The binder covered a mostly helical surface of an HNH endonuclease from Actinomycetes, where leucines, isoleucines and a tryptophan lay among acidic side chains. The binder was a nanobody, numbered here sequentially rather than by an antibody scheme. All structures were predicted, and the binding outcomes were computed from them, not measured.

Target sequence: MSIISLPTVSSEDPSPADLAAIEREWPLIAADLDLLNAEIACLIAGPNVSALDWRRIRRAERRVLTVGRELANDSETVNEGAA

Starting nanobody: QVQLQESGGGLVQPGGSLRLSCAASGFTISDYALSWVRQAPGEGREWVSSIGRRNGITYYADSVKGRFTIARDNVKNTLYLLMDSLKSDDTAVYYCARLDYSEGPSVSWGQGTQVTVSS

Co-folded model of the target and the binder:
């Protein structure tokens, strides 16, 4: 059903590959958390959502997309650039 | 015609459990981040839980961590909130919400479902 969102000390021994994947994905995990915080601000403000709240979401979403693209490029190693 | 419809609320004793459902139409739930938000009478809104798009990572407010579970069923296009070990402080109307970050960011809300925890 649900998935734990953040790397934590678990009751299972993570494999070396699991640890490496977490370290490689950490910039994306951090960007996703920043986006989540911006989303929470909008959700709890309701009708009082400010322009700053929406700008924070747009900036955070752009960072998630940028970091995600960088991770995909690193995985392929031969990507020549612009899509 | 994005629509969200919550159900599954009700009256329950402390320590009890409930499963809330949020049936979605007009979009595919796996393409969006989805959230549960609650509002007690006379209170502001309180974020409860979110599930990330594509990766399915789940997040919880400290007040519900370990007791609530957010999940989605992509076949039924439905979001769930499984609530265990309910306390009186959990009494609220629970809403599911979708954030759209396109040109004009907006929030789509359901009508809410009442959860009442009382002894």
């Amino acid at each position: 059903m649900s998935i734990i969102s953040l790397p934590t000390v678990s009751s299972e021994d993570p494999s070396p590959a699991d640890l490496a994947a977490i370290e490689r994905e950490w910039p994306l995990i951090a960007a996703d958390l920043d986006l989540l915080n911006a989303e929470i601000a909008c959700l709890i403000a309701g009708p009082n959502v400010s322009a700053l709240d929406w700008r924070r979401i747009r900036r955070a979403e752009r960072r998630v997309l940028t970091v995600g693209r960088e991770l995909a490029n690193d995985s392929e190693t031969v990507n020549e650039g612009a899509a | 015609q994005v629509q969200l419809q919550e159900s599954g609320g009700g009256l329950v004793q402390p320590g009890g459990s409930l499963r809330l459902s949020c049936a979605a139409s007009g979009f595919t739930i796996s393409d969006y981040a989805l959230s549960w938000v609650r509002q007690a009478p006379g209170e502001g809104r309180e974020w409860v839980s979110s599930i990330g798009r594509r990766n399915g990572i789940t997040y919880y407010a400290d007040s519900v961590k370990g007791r609530f579970t957010i999940a989605r069923d992509n076949v039924k296009n439905t979001l769930y909130l499984l609530m265990d070990s309910l306390k009186s402080d959990d009494t609220a109307v629970y809403y599911c919400a979708r954030l759209d970050y396109s040109e004009g960011p907006s929030v789509s809300w359901g009508q809410g479902t009442q959860v009442t925890v009382s002894s």

In the starting model, the nanobody's framework rested against target Leu36, Ile40, Leu43 and Ile44. CDR2 reached target Asp32, while CDR3 covered the region around target Glu39 and Trp54. Each trial mutated the best design so far, called the baseline, and was compared with it.

In trial 1, tyrosine in place of Ser50, isoleucine in place of Ala97 and aspartate in place of Ser102 rendered the binder less sticky in the prediction. Ser50 and Ala97 had grazed target Leu36 and Leu43, respectively, and Ser102 had shared a backbone hydrogen bond with target Arg58. The variant could not be placed reliably, leaving the cause unresolved.

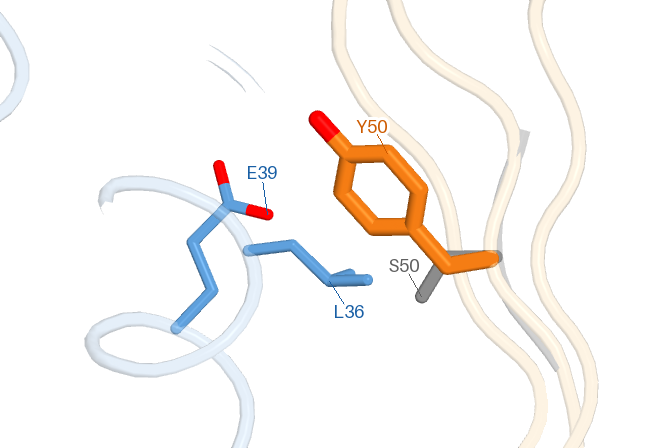
Tyrosine in place of Ser50, overlaid on the earlier pose near target Leu36 and Glu39, with the old side chain gray, the new one orange and target residues blue. These views use one predicted model apiece and draw its polar contacts as dashes; the discussion ignores those that don't recur across predictions.

In trial 2, the binder bearing valine in place of Asn55 was predicted to engage the target less tightly than the baseline. Valine's side chain cannot reproduce the hydrogen bond from this CDR2 position to target Asp32, which may have steadied the starting pose. No dependable model of the variant emerged.

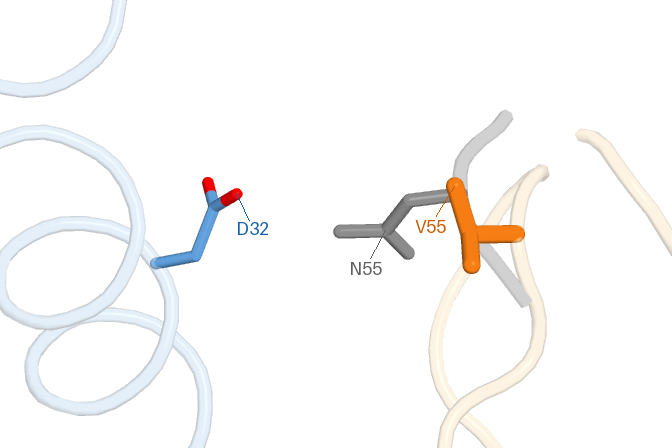
Valine in place of Asn55, beside target Asp32.

Trial 3 put tyrosine in place of Arg54, valine in place of Leu99 and isoleucine in place of Val107, and the target was expected to be held more tightly. In CDR2, Arg54 had lacked a consistent partner, whereas Tyr54 hydrogen-bonded to target Glu25 and lay against Leu28, Ile29 and Asp32. In CDR3, Val99 kept target Glu39 and Leu43 but lost Trp54, and position 107 moved from target Trp54 to Cys42 and Leu43. The pose shifted, and added nonpolar packing plausibly helped, although no mutation was isolated. All three were carried forward.

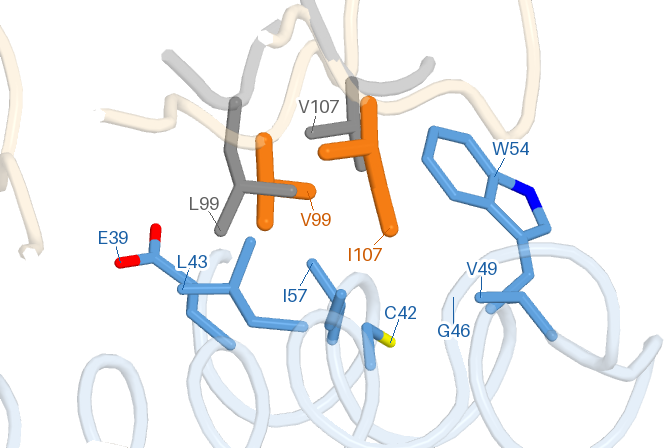
Valine in place of Leu99 and isoleucine in place of Val107, near target Glu39, Cys42, Leu43 and Trp54.

For trial 4, arginine in place of Ser35, the computed verdict was destabilizing for binding. The CDR1 serine had only brushed target Leu43, while arginine reached Leu36 and Leu43 and formed a salt bridge with Glu39. However, binder Tyr54 left target Leu28 and Ile29, and binder Ala97 lost target Leu43, suggesting that the long side chain disturbed packing elsewhere.

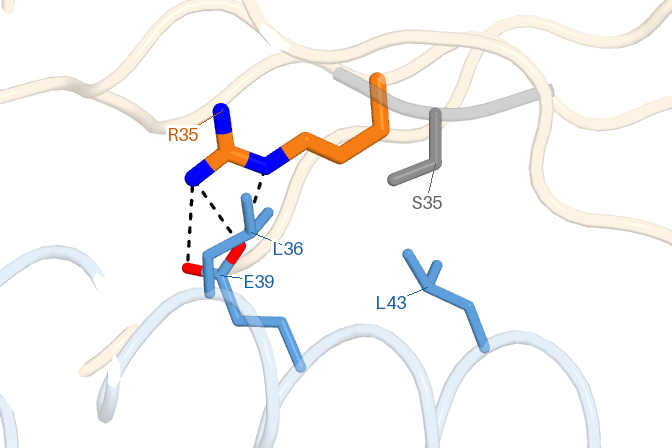
Arginine in place of Ser35, with target Leu36, Glu39 and Leu43.

In trial 5, lysine in place of Arg53, valine in place of Asn55 and aspartate in place of Glu103 left predicted stickiness about the same, and the baseline stood. Position 53 exchanged salt bridges with target Asp32 and Glu39 for a bridge to Glu61. Val55 made a backbone hydrogen bond with target Asp32 and took over target Leu28 and Ile29 from binder Tyr54, so gains and losses may have balanced. Position 103 had no lasting contact in either form.

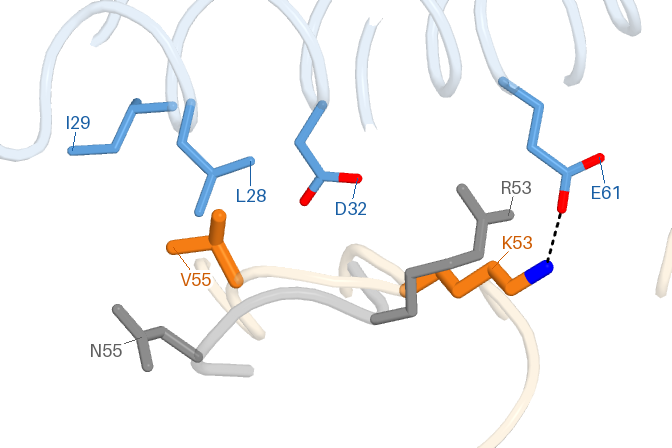
Valine in place of Asn55 and lysine in place of Arg53, with the old binder overlaid on the new pose, near target Leu28, Ile29, Asp32 and Glu61.

The trial 6 binder, bearing arginine in place of Val99, was predicted to engage the target far less tightly. Valine had sat against target Glu39 and Leu43. The variant gave no trustworthy pose, but a long, charged side chain probably fitted this partly nonpolar site poorly, despite the nearby glutamate.

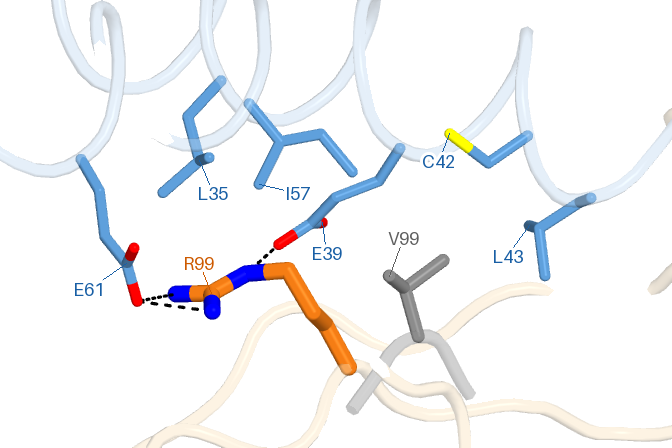
Arginine in place of Val99, among target Glu39, Cys42, Leu43 and Ile57.

With aspartate in place of Tyr101, isoleucine in place of Gly104 and phenylalanine in place of Pro105, trial 7 was expected to hold the target about equally tightly. Tyr101 had contacted target Leu35, Glu39, Ile57 and Glu61, whereas Asp101 retained only the like-charged Glu61. Phe105 extended the proline's contact with target Trp54 to Ile57 and Arg58, possibly compensating. Position 104 remained without a steady partner, and the mutations were not kept.

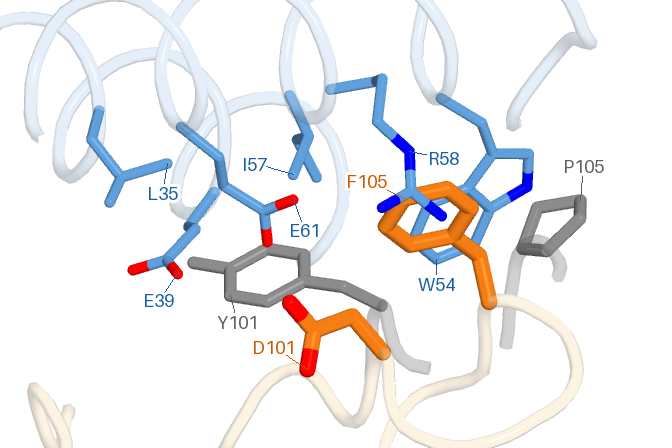
Aspartate in place of Tyr101 and phenylalanine in place of Pro105, near target Trp54, Ile57, Arg58 and Glu61.

Trial 8, with lysine in place of Arg53, valine in place of Asn55 and aspartate in place of Gly104, was computed to be roughly neutral for binding. As in trial 5, Lys53 switched to target Glu61, and Val55 settled against target Leu28, Ile29 and Asp32. Asp104 found no regular partner, and the baseline was unchanged.

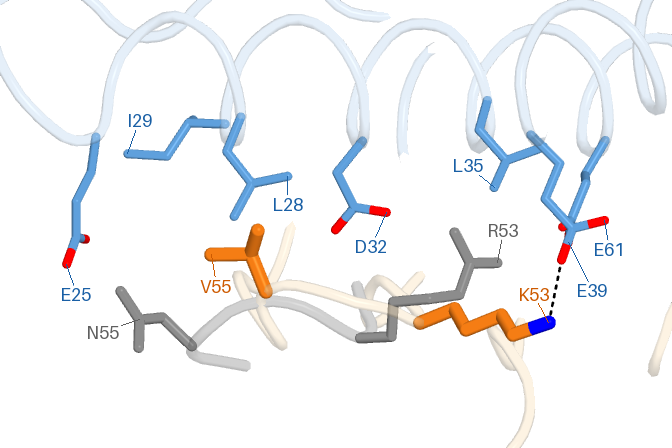
Lysine in place of Arg53 and valine in place of Asn55, near target Leu28, Asp32, Glu39 and Glu61.

In trial 9, aspartate in place of Asn55, tyrosine in place of Val99 and aspartate in place of Tyr101 made the modelled binder far less sticky. Its placement was too uncertain to assign contacts. Crowding near target Leu43, loss of the binder's Tyr101 ring and added negative charge facing an acidic surface were all possible causes.

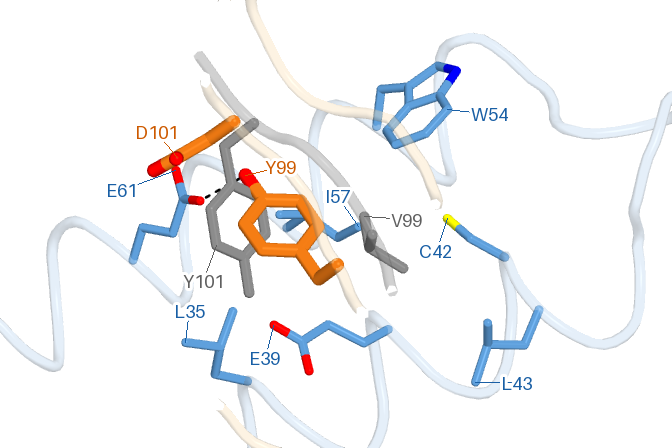
Tyrosine in place of Val99 and aspartate in place of Tyr101, with target Glu39, Leu43, Ile57 and Glu61.

The trial 10 binder, bearing leucine in place of Val99, was predicted to engage the target far more tightly and became the baseline. The restored leucine touched target Glu39 and Leu43, just as valine had, but the pose shifted. Binder Ser35 gained target Leu43, and binder Tyr54 left target Leu28 and Ile29 and hydrogen-bonded to Glu61. Leucine's extra reach may therefore have seated the whole nanobody better.

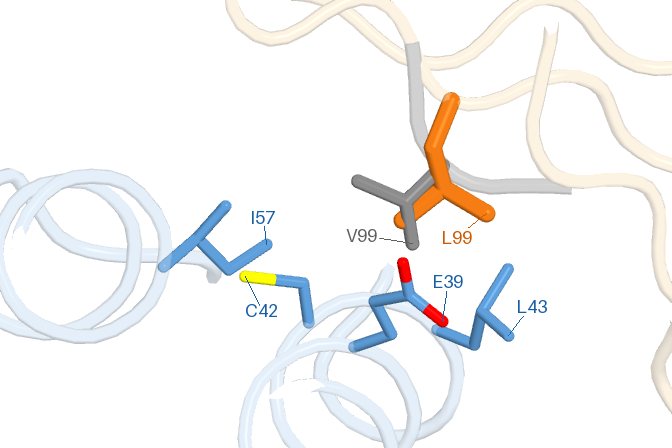
Leucine in place of Val99, with target Glu39, Cys42, Leu43 and Ile57.

Were arginine adopted in place of Tyr101, as in trial 11, the target was expected to be held far more weakly. Arginine formed salt bridges with target Glu39 and Glu61 but gave up Ile57 and a backbone hydrogen bond with Arg58. The pose moved, and binder Tyr54 lost target Glu61. Charge pairing apparently could not repay these losses.

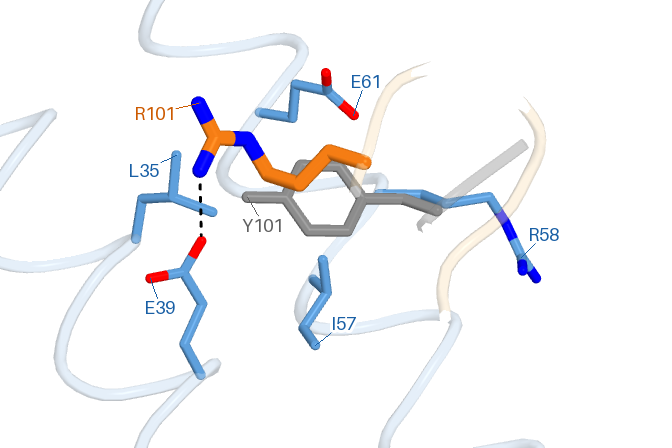
Arginine in place of Tyr101, among target Glu39, Ile57, Arg58 and Glu61.

For trial 12, alanine in place of Asn55, isoleucine in place of Leu99 and arginine in place of Ser106, the computed verdict was strongly destabilizing for binding. Ala55 lost the hydrogen bond to target Asp32, and binder Tyr54 again parted from target Glu61. Ile99 added target Trp54 and Ile57, while Arg106, like serine, merely skimmed that tryptophan. The lost CDR2 bonds may have outweighed the added packing.

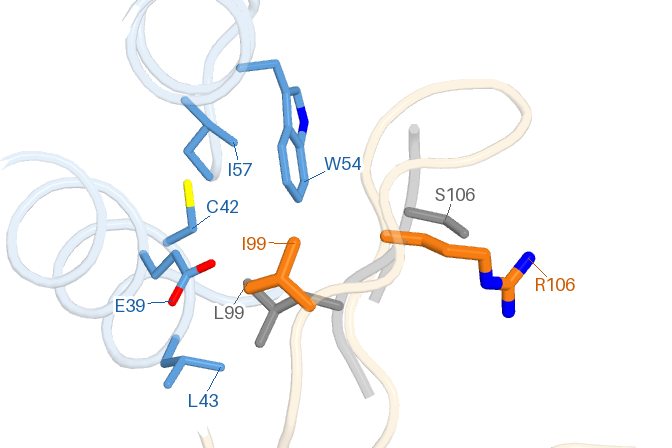
Isoleucine in place of Leu99 and arginine in place of Ser106, near target Glu39, Leu43, Trp54 and Ile57.

In trial 13, phenylalanine in place of Tyr101, glutamate in place of Ser102 and leucine in place of Pro105 rendered the binder far less sticky in the prediction. Phe101, lacking the hydroxyl, lost the hydrogen bond to target Glu39, as well as contact with Leu35. Glu102 made no lasting contact, Leu105 added target Arg58, and binder Tyr54 lost target Glu61. The missing hydroxyl was a plausible contributor but was not tested alone.

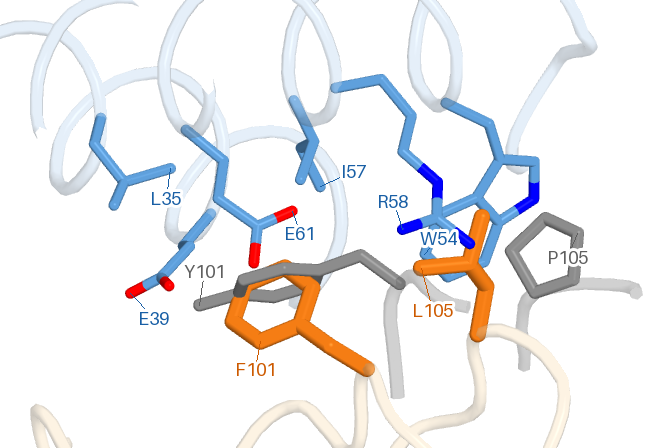
Phenylalanine in place of Tyr101 and leucine in place of Pro105, with target Leu35, Glu39, Trp54 and Arg58.

The trial 14 binder, bearing valine in place of Asn55, tyrosine in place of Ser102 and arginine in place of Ser106, was predicted to engage far less tightly. Val55 touched target Leu28 and Asp32 without asparagine's hydrogen bond, and neither larger CDR3 residue gained a firm contact. These modest changes did not explain the size of the drop.

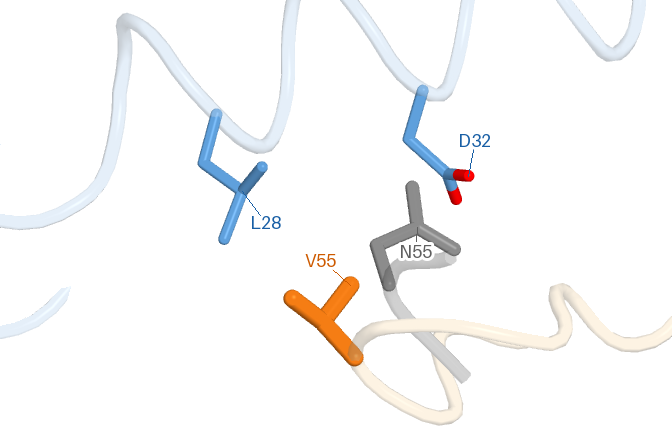
Valine in place of Asn55, with the old binder overlaid on the new pose, beside target Leu28 and Asp32.

With lysine in place of Ser35, in trial 15, the target was expected to be held more weakly. Lysine kept target Leu43 and added Leu36 and a salt bridge with Glu39, but binder Tyr101 lost target Leu35. As with arginine, a long cation here seemed to gain contacts at other residues' expense.

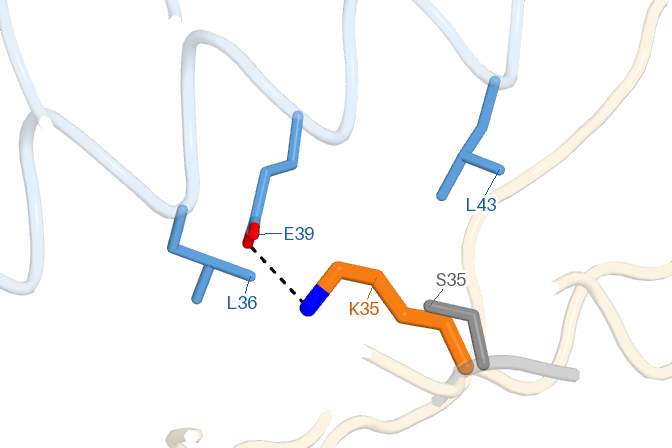
Lysine in place of Ser35, with target Leu36, Glu39 and Leu43.

Trial 16, with phenylalanine in place of Tyr54, isoleucine in place of Asp100 and asparagine in place of Pro105, was computed to be strongly destabilizing for binding. Position 54 moved from target Glu61, Val64 and Leu65 to Leu28, Ile29 and Asp32, and in the shifted pose binder Asn55 lost its hydrogen bond. Positions 100 and 105 kept their previous contacts with target Trp54, which pointed to the lost tyrosine hydroxyl without proving it responsible.

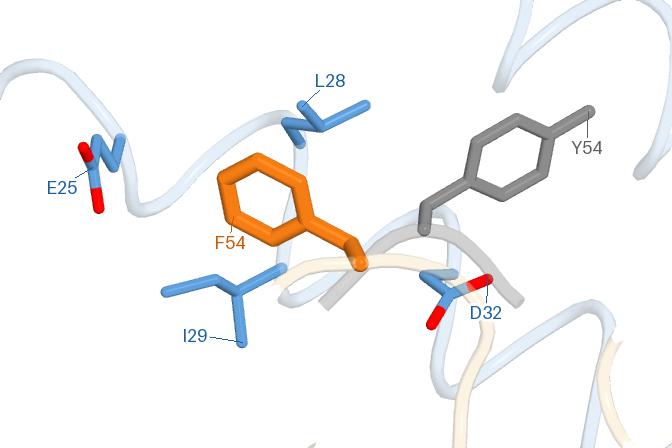
Phenylalanine in place of Tyr54, with the old binder overlaid on the new pose, near target Glu25, Leu28, Ile29 and Asp32.

The best design was that of trial 10, differing from the start only by tyrosine in place of Arg54 and isoleucine in place of Val107. Its predicted binding was far better than the start's, with moderate confidence in the modelled interface.

Final nanobody: QVQLQESGGGLVQPGGSLRLSCAASGFTISDYALSWVRQAPGEGREWVSSIGRYNGITYYADSVKGRFTIARDNVKNTLYLLMDSLKSDDTAVYYCARLDYSEGPSISWGQGTQVTVSS

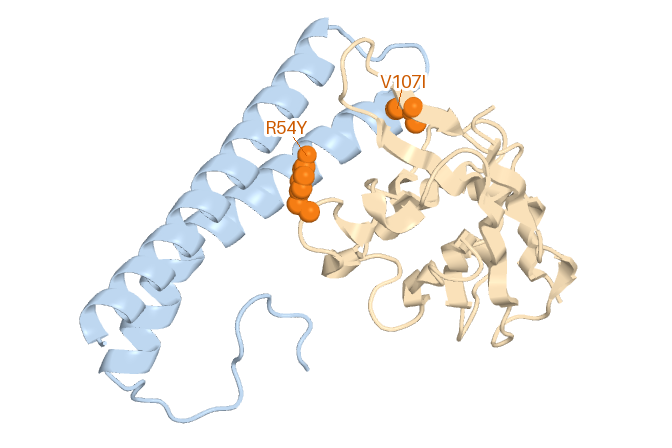
The final complex, with the target pale blue, the binder pale orange and the changed side chains, Tyr54 and Ile107, as orange spheres.

Overall, the predictions favored nonpolar cover for target Leu43, supplied by binder Val37, Leu99, Ile107 and Trp109, with leucine much preferred to valine at 99 and a small serine at 35. Around this patch they favored neutral hydrogen-bond donors facing acids: binder Tyr54 at target Glu61, binder Asn55 at target Asp32 and binder Tyr101 at target Glu39, with the tyrosine rings also covering nonpolar neighbors. Binder positions 103 and 104 appeared to contribute little. The predictions disfavored arginine or lysine at binder position 35 and arginine at 99 or 101, even where new salt bridges formed.